Client: The target is a DUF4404 domain-containing protein from unclassified Lentisphaerota, possibly just one domain of it.

Target sequence: MPSRTIQELSEKIKNARIGKVEKDELVKLISSLKTELEGLSATNKEHAESIANFAEASAHEAVKKEQNPELREISIKGLTTSVEDFEALHPSLVKIVNRISVMLSNIGI

Starting nanobody: QVQLQESGGGLVQPGGSLRLSCAASGSGYVPDAYGWYRQPPGKQREWVATIRLFGTTKYADSVKGRFAISRDNAKNTVYLQMNDLKPEDTAVYYCNAEVFDTESWGQGTQVTVSS

Predicted starting complex, target first:
């Protein structure tokens, strides 16, 4: 389930109206997120699902044609909050999510 | 690119305390991690402490129990509280910030512990 959600997220980014450099970097980060979430799902399946769902919502709000800035901000906050408890044992996951969150916050600025 | 500026260094007697600050600027987002490093006279730079985005900390054995790293994300600032200072703590102290794969370094602040 997290892997399918992340694959759909990757396709959404590939089709978005954003710069090629940003698109290429986000696609790479999404691939890394998929790997981290596959590892997390072995012991924390519901949390991995939450992270994937917030990543999808954040990307959706960041790239849709008629953006809602409040929904974008809330979605991205949800994403960063969803990984907060994993910092000690999964620092790479938190780093990747933080980078994705920064990039999504900067779309359209 | 994150720009870093240390402050709070100085001369202090053994057993004293200092609080170092390092202000970060030039980023629209807080760093993933901050670190403090130090370079004693005539020696290589050595790691002192790290704090990650959500507050996970690690310390070098030589400073455990005496130093405390903290961060204030609203001010984009990292701190190093140094207590029970010893002559061997004399060094230039550098802050470091990591934003994804990019490290940034400050210019350093001198701490001298002497009678």
């Amino acid at each position: 389930m997290p892997s399918r959600t992340i694959q759909e997220l990757s396709e959404k980014i590939k089709n978005a109206r954003i710069g090629k450099v940003e698109k290429d970097e986000l696609v790479k980060l999404i691939s890394s997120l998929k790997t981290e979430l596959e590892g997390l799902s072995a012991t924390n399946k519901e949390h991995a699902e939450s992270i994937a769902n917030f990543a999808e919502a954040s990307a959706h709000e960041a790239v849709k044609k008629e953006q809602n800035p409040e929904l974008r901000e809330i979605s991205i906050k949800g994403l960063t909050t969803s990984v907060e408890d994993f910092e000690a044992l999964h620092p790479s996951l938190v780093k990747i999510v933080n980078r994705i969150s920064v990039m999504l916050s900067n779309i359209g600025i | 690119q994150v720009q870093l500026q240390e402050s709070g260094g100085g001369l202090v007697q053994p057993g004293g305390s200092l609080r170092l600050s390092c202000a970060a600027s030039g980023s629209g987002y807080v760093p993933d991690a901050y670190g403090w490093y130090r370079q004693p006279p005539g020696k290589q730079r050595e790691w002192v402490a790290t704090i990650r985005l959500f507050g996970t900390t690690k310390y070098a054995d030589s400073v455990k129990g005496r130093f405390a790293i903290s961060r204030d994300n609203a001010k984009n600032t990292v701190y190093l509280q140094m207590n029970d200072l010893k002559p061997e703590d004399t060094a230039v102290y550098y802050c470091n910030a990591e934003v994804f794969d990019t490290e940034s370094w400050g210019q350093g602040t001198q701490v001298t512990v002497s009678s």

Consultant: Every structure and outcome here is a model's prediction, with no experimental test behind it.

Client: Numbering straight along each chain, the first round swaps Arg52Leu in the nanobody's CDR2. What happens?

Consultant: It is predicted to be helpful and becomes the working design. Arginine lies against the target's Glu87 and Pro91, while leucine touches only Glu87. Arginine forms no salt bridge there, so a compact hydrophobic side chain may cover the spot without bringing an unpaired charge.

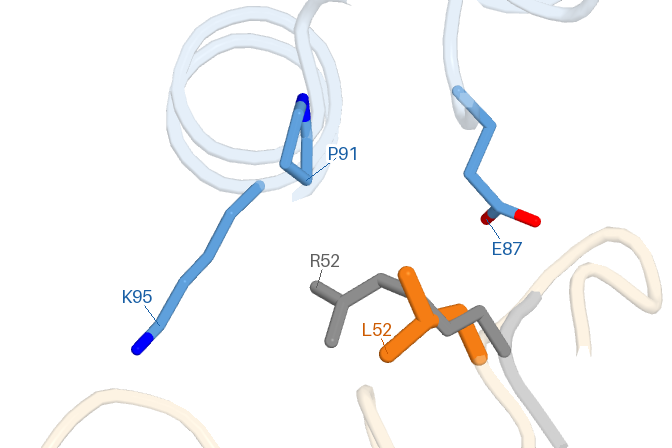
Arg52Leu, with the old side chain in gray, the new in orange, and the target's Glu87, Pro91 and Lys95 in blue. These views use one predicted model apiece and draw its polar contacts as dashes; a bond that most other predictions lack is treated as absent in the text.

Client: What about Leu52Trp?

Consultant: The calculation disfavors it, so leucine stays. Tryptophan also rests on the target's Glu87, and the binder's Tyr29 gains contact with the target's Arg99. The contacts don't explain the loss, though the ring may be too bulky.

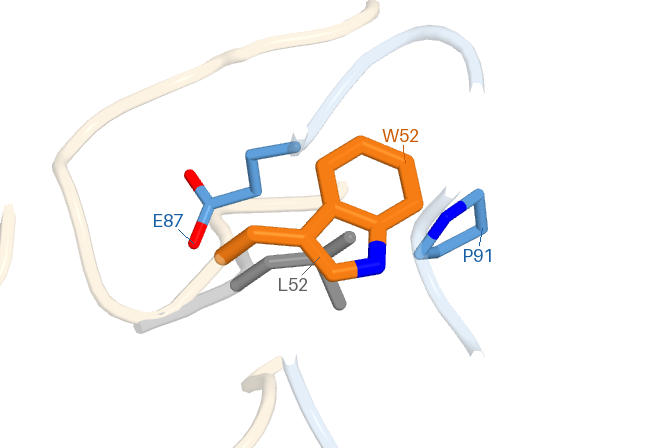
Leu52Trp beside the target's Glu87 and Pro91.

Client: And Phe54Tyr, in the same loop?

Consultant: This is a better predicted binder, and the swap is kept. Both rings pack against the target's Glu84, Glu87 and Val94, with a backbone hydrogen bond to Glu87. No new contact accounts for the gain, but a hydroxyl may suit these partly polar surroundings.

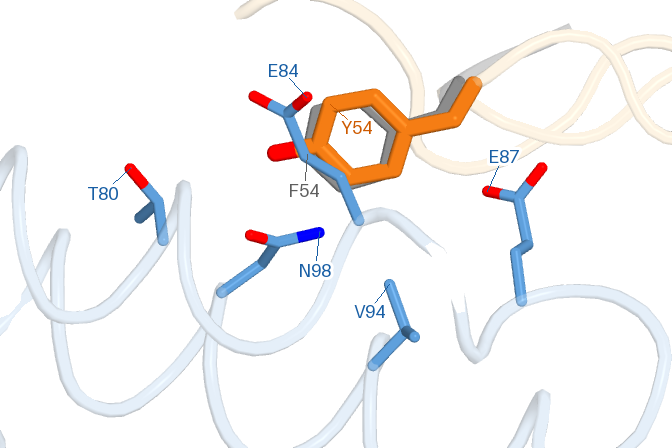
Phe54Tyr among the target's Thr80, Glu84, Glu87, Val94 and Asn98.

Client: How does Leu52Lys fare?

Consultant: It is predicted to bind far worse and is dropped. Lysine touches the target's Glu87, as leucine does, but forms no salt bridge. A nearby acid evidently need not make a positive charge useful.

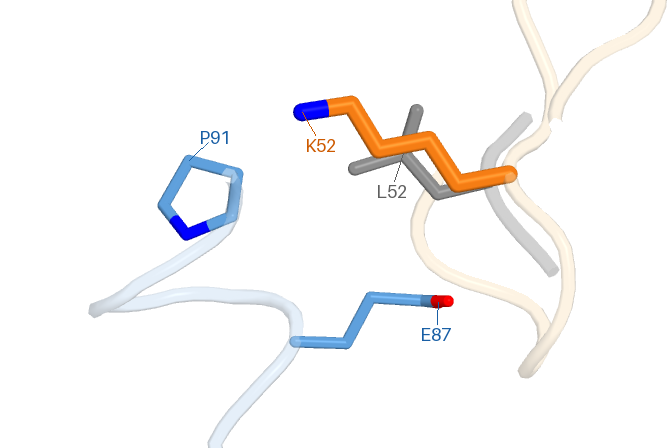
Leu52Lys near the target's Glu87 and Pro91.

Client: What does Asp32Glu do in CDR1?

Consultant: The calculation favors it, and it joins the working design. By this stage the aspartate only grazes the target's Lys95 and Asn98, whereas glutamate hydrogen-bonds to Asn98. The extra methylene probably gives the same charged group the reach it needs.

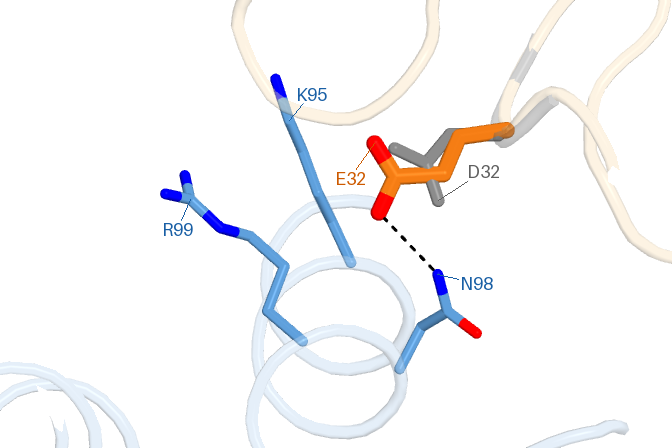
Asp32Glu with the target's Lys95, Asn98 and Arg99.

Client: And Leu52Val?

Consultant: It is predicted to be very harmful, so leucine remains. The variant has no reliable pose, leaving no new contacts to read. Valine is hydrophobic too, but it is shorter and branches next to the backbone, so it may miss leucine's contact with the target's Glu87.

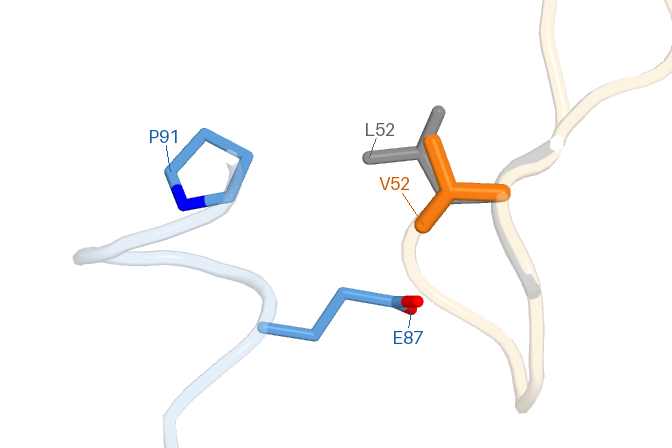
Leu52Val, laid onto the earlier pose, by the target's Glu87 and Pro91.

Client: How about Tyr54Asp?

Consultant: That is a much poorer predicted binder, with no trustworthy placement, and tyrosine stays. The swap removes the ring lying on the target's Glu84, Glu87 and Val94 and brings a negative charge near those glutamates. Lost packing and repulsion could both contribute.

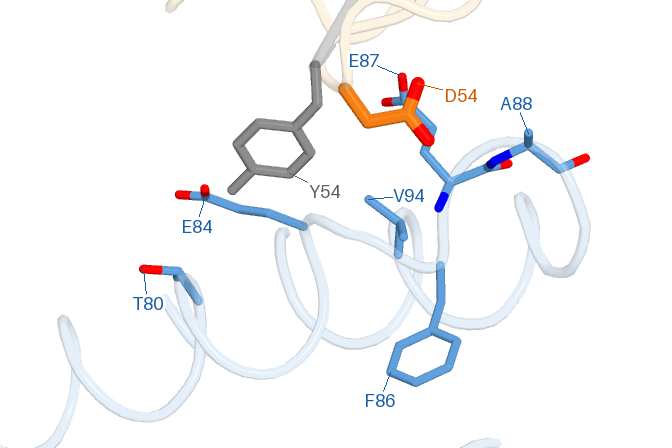
Tyr54Asp, overlaid on the earlier pose, with the target's Glu84, Phe86, Glu87 and Val94.

Client: What comes of Tyr29Gly in CDR1?

Consultant: It is strongly disfavored by the calculation and set aside. Tyrosine packs on the target's Val102 and hydrogen-bonds to Asn106; with glycine, the model cannot place the binder confidently. Glycine offers no side chain for either contact and may also loosen the loop.

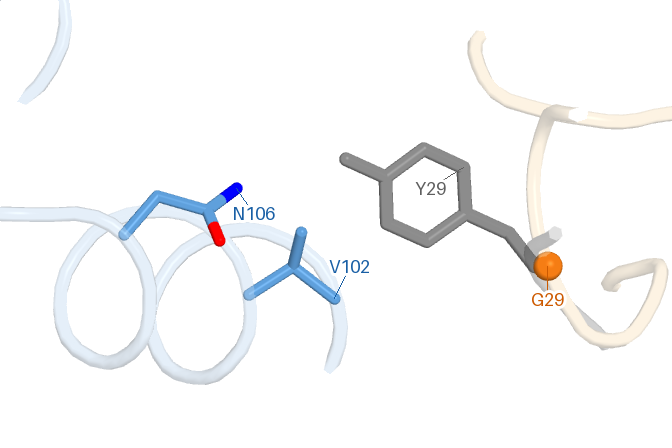
Tyr29Gly, set onto the earlier pose, facing the target's Val102 and Asn106.

Client: What about Leu52Arg, which restores the starting residue?

Consultant: It is predicted to bind far worse, so the working design keeps leucine against the target's Glu87. No dependable pose emerges, although arginine had one in the starting design. The binder now carries Tyr54 and Glu32, so the cost of arginine may depend on the rest of the sequence.

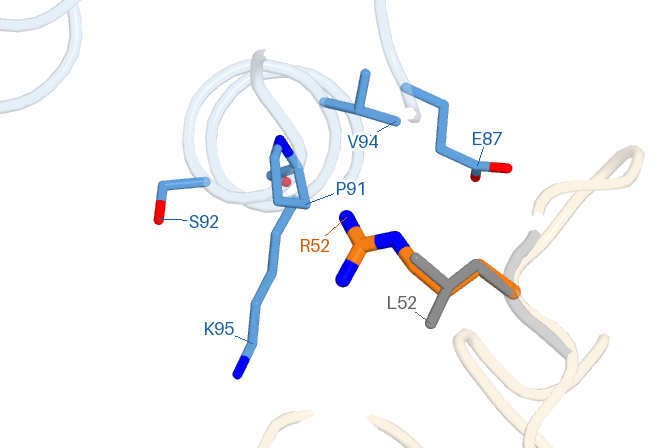
Leu52Arg, superposed on the earlier pose, near the target's Glu87, Pro91, Val94 and Lys95.

Client: And Leu53Gln, next door in CDR2?

Consultant: The calculation strongly disfavors it, and it is not kept. The backbone hydrogen bond to the target's Glu87 survives, and packing on its Asn98 gives way to a hydrogen bond. The binder's Glu32 also gains contact with the target's Lys95. Those additions would not suggest a loss, but leucine's nonpolar packing may be worth more than a bond that water could equally supply.

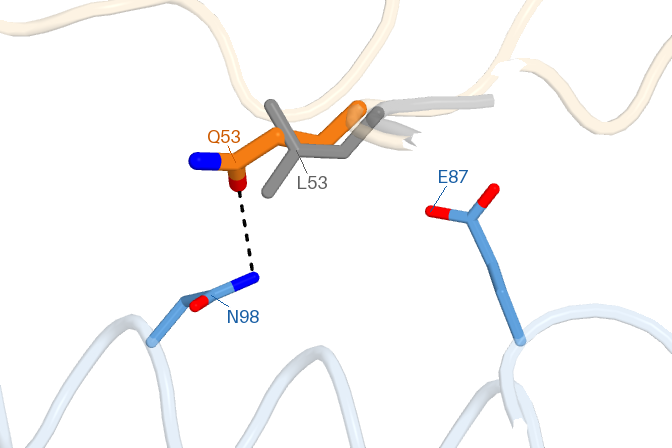
Leu53Gln with the target's Glu87 and Asn98.

Client: How does Tyr54Ser turn out?

Consultant: It is predicted to be very harmful, and tyrosine is retained. The binding arrangement becomes uncertain. Serine has a hydroxyl but no ring to span the target's Glu84, Glu87 and Val94. Since it is uncharged, repulsion alone seems unable to explain the losses at this position.

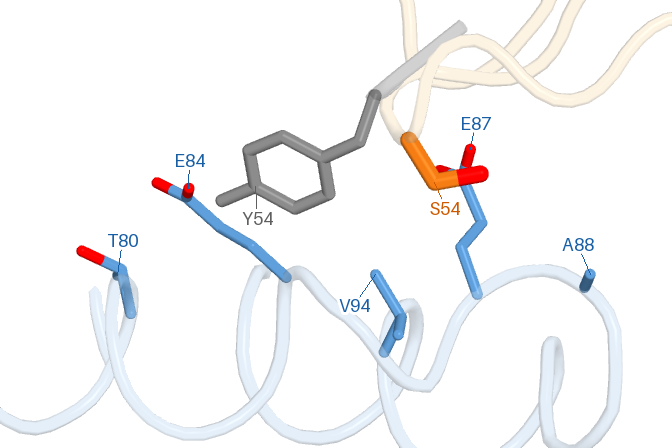
Tyr54Ser, laid onto the earlier pose, among the target's Glu84, Glu87 and Val94.

Client: What about Thr56Met, also in CDR2?

Consultant: It makes a far poorer predicted binder, without a convincing pose, and is discarded. Threonine hydrogen-bonds to the target's Glu87 through both backbone and side chain, and packs on Glu87 and Ala88. Methionine is longer and lacks the hydroxyl, so it probably cannot reproduce that fit.

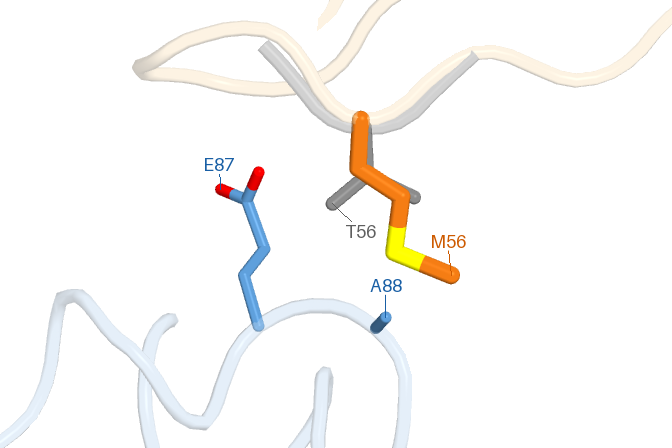
Thr56Met, overlaid on the earlier pose, beside the target's Glu87 and Ala88.

Client: And Phe100Asn in CDR3?

Consultant: This is predicted to bind much worse, so phenylalanine stays. In the working design its ring lies against the target's Arg99 and Val102, while the variant cannot be positioned reliably. A small polar amide is likely a poor substitute for that broad nonpolar surface.

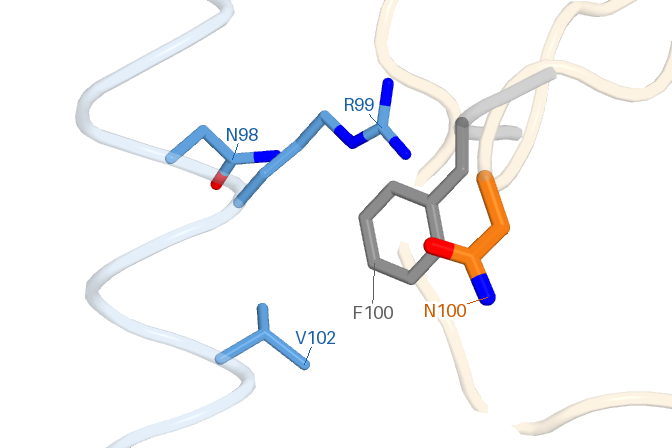
Phe100Asn, set onto the earlier pose, with the target's Asn98, Arg99 and Val102.

Client: What happens with Thr56Asn?

Consultant: It is heavily disfavored by the calculation, yields no credible pose, and is left out. Asparagine can donate hydrogen bonds, so polarity alone appears insufficient. Threonine's particular shape may be what lets it bond to the target's Glu87 while packing on Ala88.

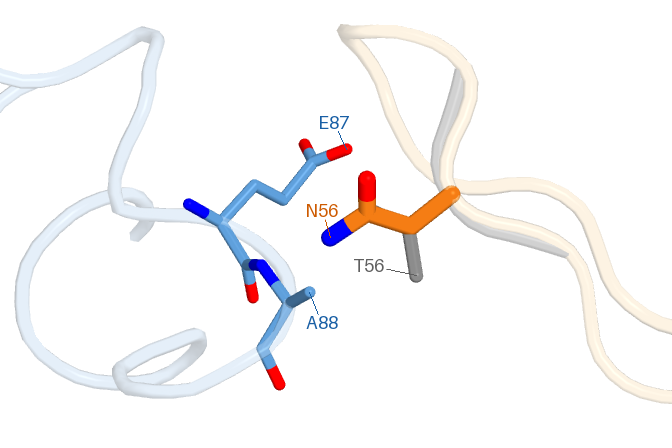
Thr56Asn, superposed on the earlier pose, by the target's Glu87 and Ala88.

Client: How about Tyr54His?

Consultant: It is predicted to be very harmful, and the working design is unchanged. The model settles on no clear pose. Histidine is aromatic, but smaller and more polar than tyrosine or phenylalanine, which suggests that the target's Glu84, Glu87 and Val94 need a larger, more hydrophobic ring.

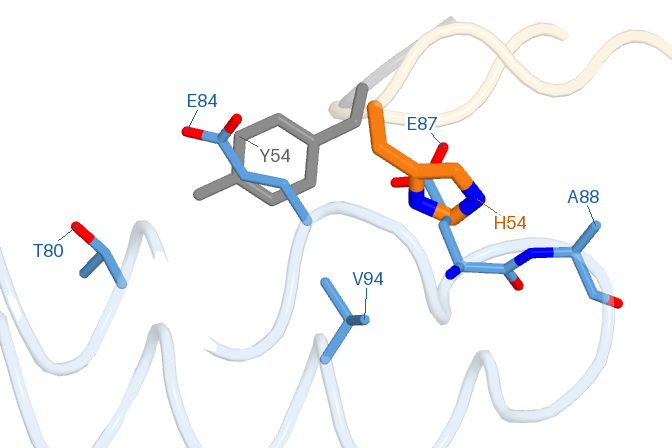
Tyr54His, laid onto the earlier pose, among the target's Glu84, Glu87 and Val94.

Client: What does Glu98Tyr do in CDR3?

Consultant: It gives a much poorer predicted binder, so glutamate is kept. The binder's Glu98 forms a salt bridge with the target's Lys95, which neutral tyrosine cannot replace, and the variant's placement is unresolved. The lost charge pairing is a plausible cause, though added bulk could matter too.

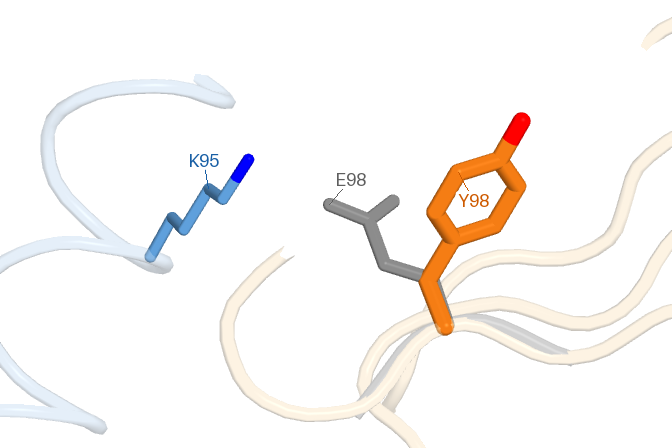
Glu98Tyr, overlaid on the earlier pose, facing the target's Lys95.

Client: And Leu53Arg?

Consultant: It is predicted to bind far worse, with no reliable pose, and leucine stays. Leucine packs on the target's Asn98 while its backbone bonds to Glu87. As with glutamine, a longer polar side chain seems a poor replacement for that nonpolar contact.

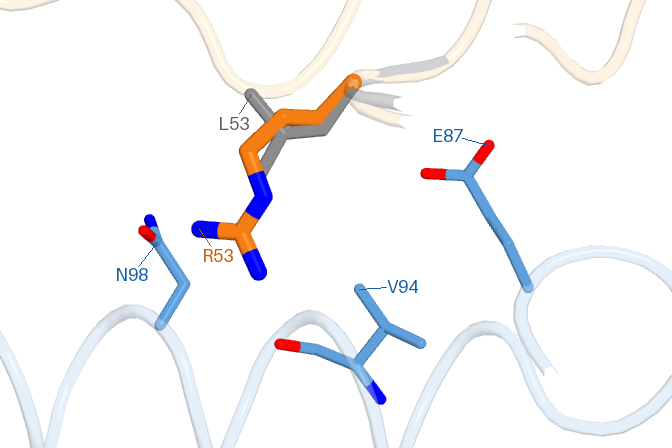
Leu53Arg, set onto the earlier pose, near the target's Glu87, Val94 and Asn98.

Client: Which design comes out best overall?

Consultant: The one carrying Asp32Glu + Arg52Leu + Phe54Tyr. It is predicted to bind far better than the start, though its modelled interface is only moderately confident.

Its sequence: QVQLQESGGGLVQPGGSLRLSCAASGSGYVPEAYGWYRQPPGKQREWVATILLYGTTKYADSVKGRFAISRDNAKNTVYLQMNDLKPEDTAVYYCNAEVFDTESWGQGTQVTVSS

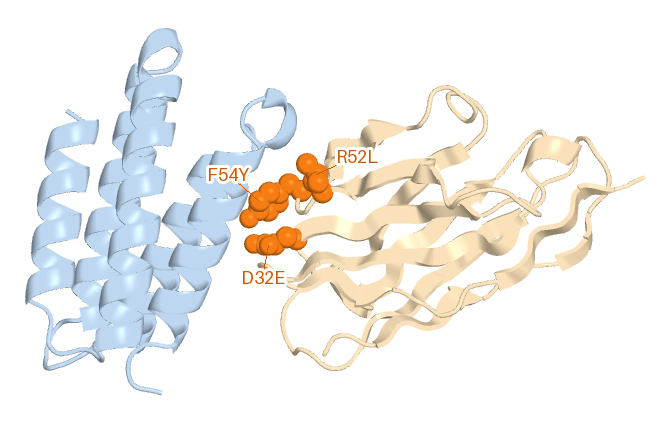
The whole final complex, with the target pale blue, the binder pale orange, and side chains that differ from the start as orange spheres.

Client: So what does this target want from a binder?

Consultant: The predictions favor a CDR2 fitted closely around the target's Glu87, which takes backbone hydrogen bonds from binder residues 53 through 56. That loop does best with leucines at 52 and 53, a large aromatic ring at 54, preferably tyrosine, and threonine at 56.

Further along the helical surface, they favor the binder's Tyr29 against the target's Val102 and Asn106, and its Phe100 against Arg99 and Val102. Acidic side chains complete the interface: the binder's Glu32 reaches the target's Asn98, and its Glu98 pairs with Lys95. The binder's Asp101 pairs with the target's Arg99, though no swap tests its importance.

The predictions argue against positive charges at binder positions 52 and 53, despite the nearby glutamate, and against a bulkier or shorter hydrophobe at 52 or glutamine at 53. They also discourage shrinking the aromatic side chains at 29, 54 and 100, or giving up Thr56 or the charge at 98.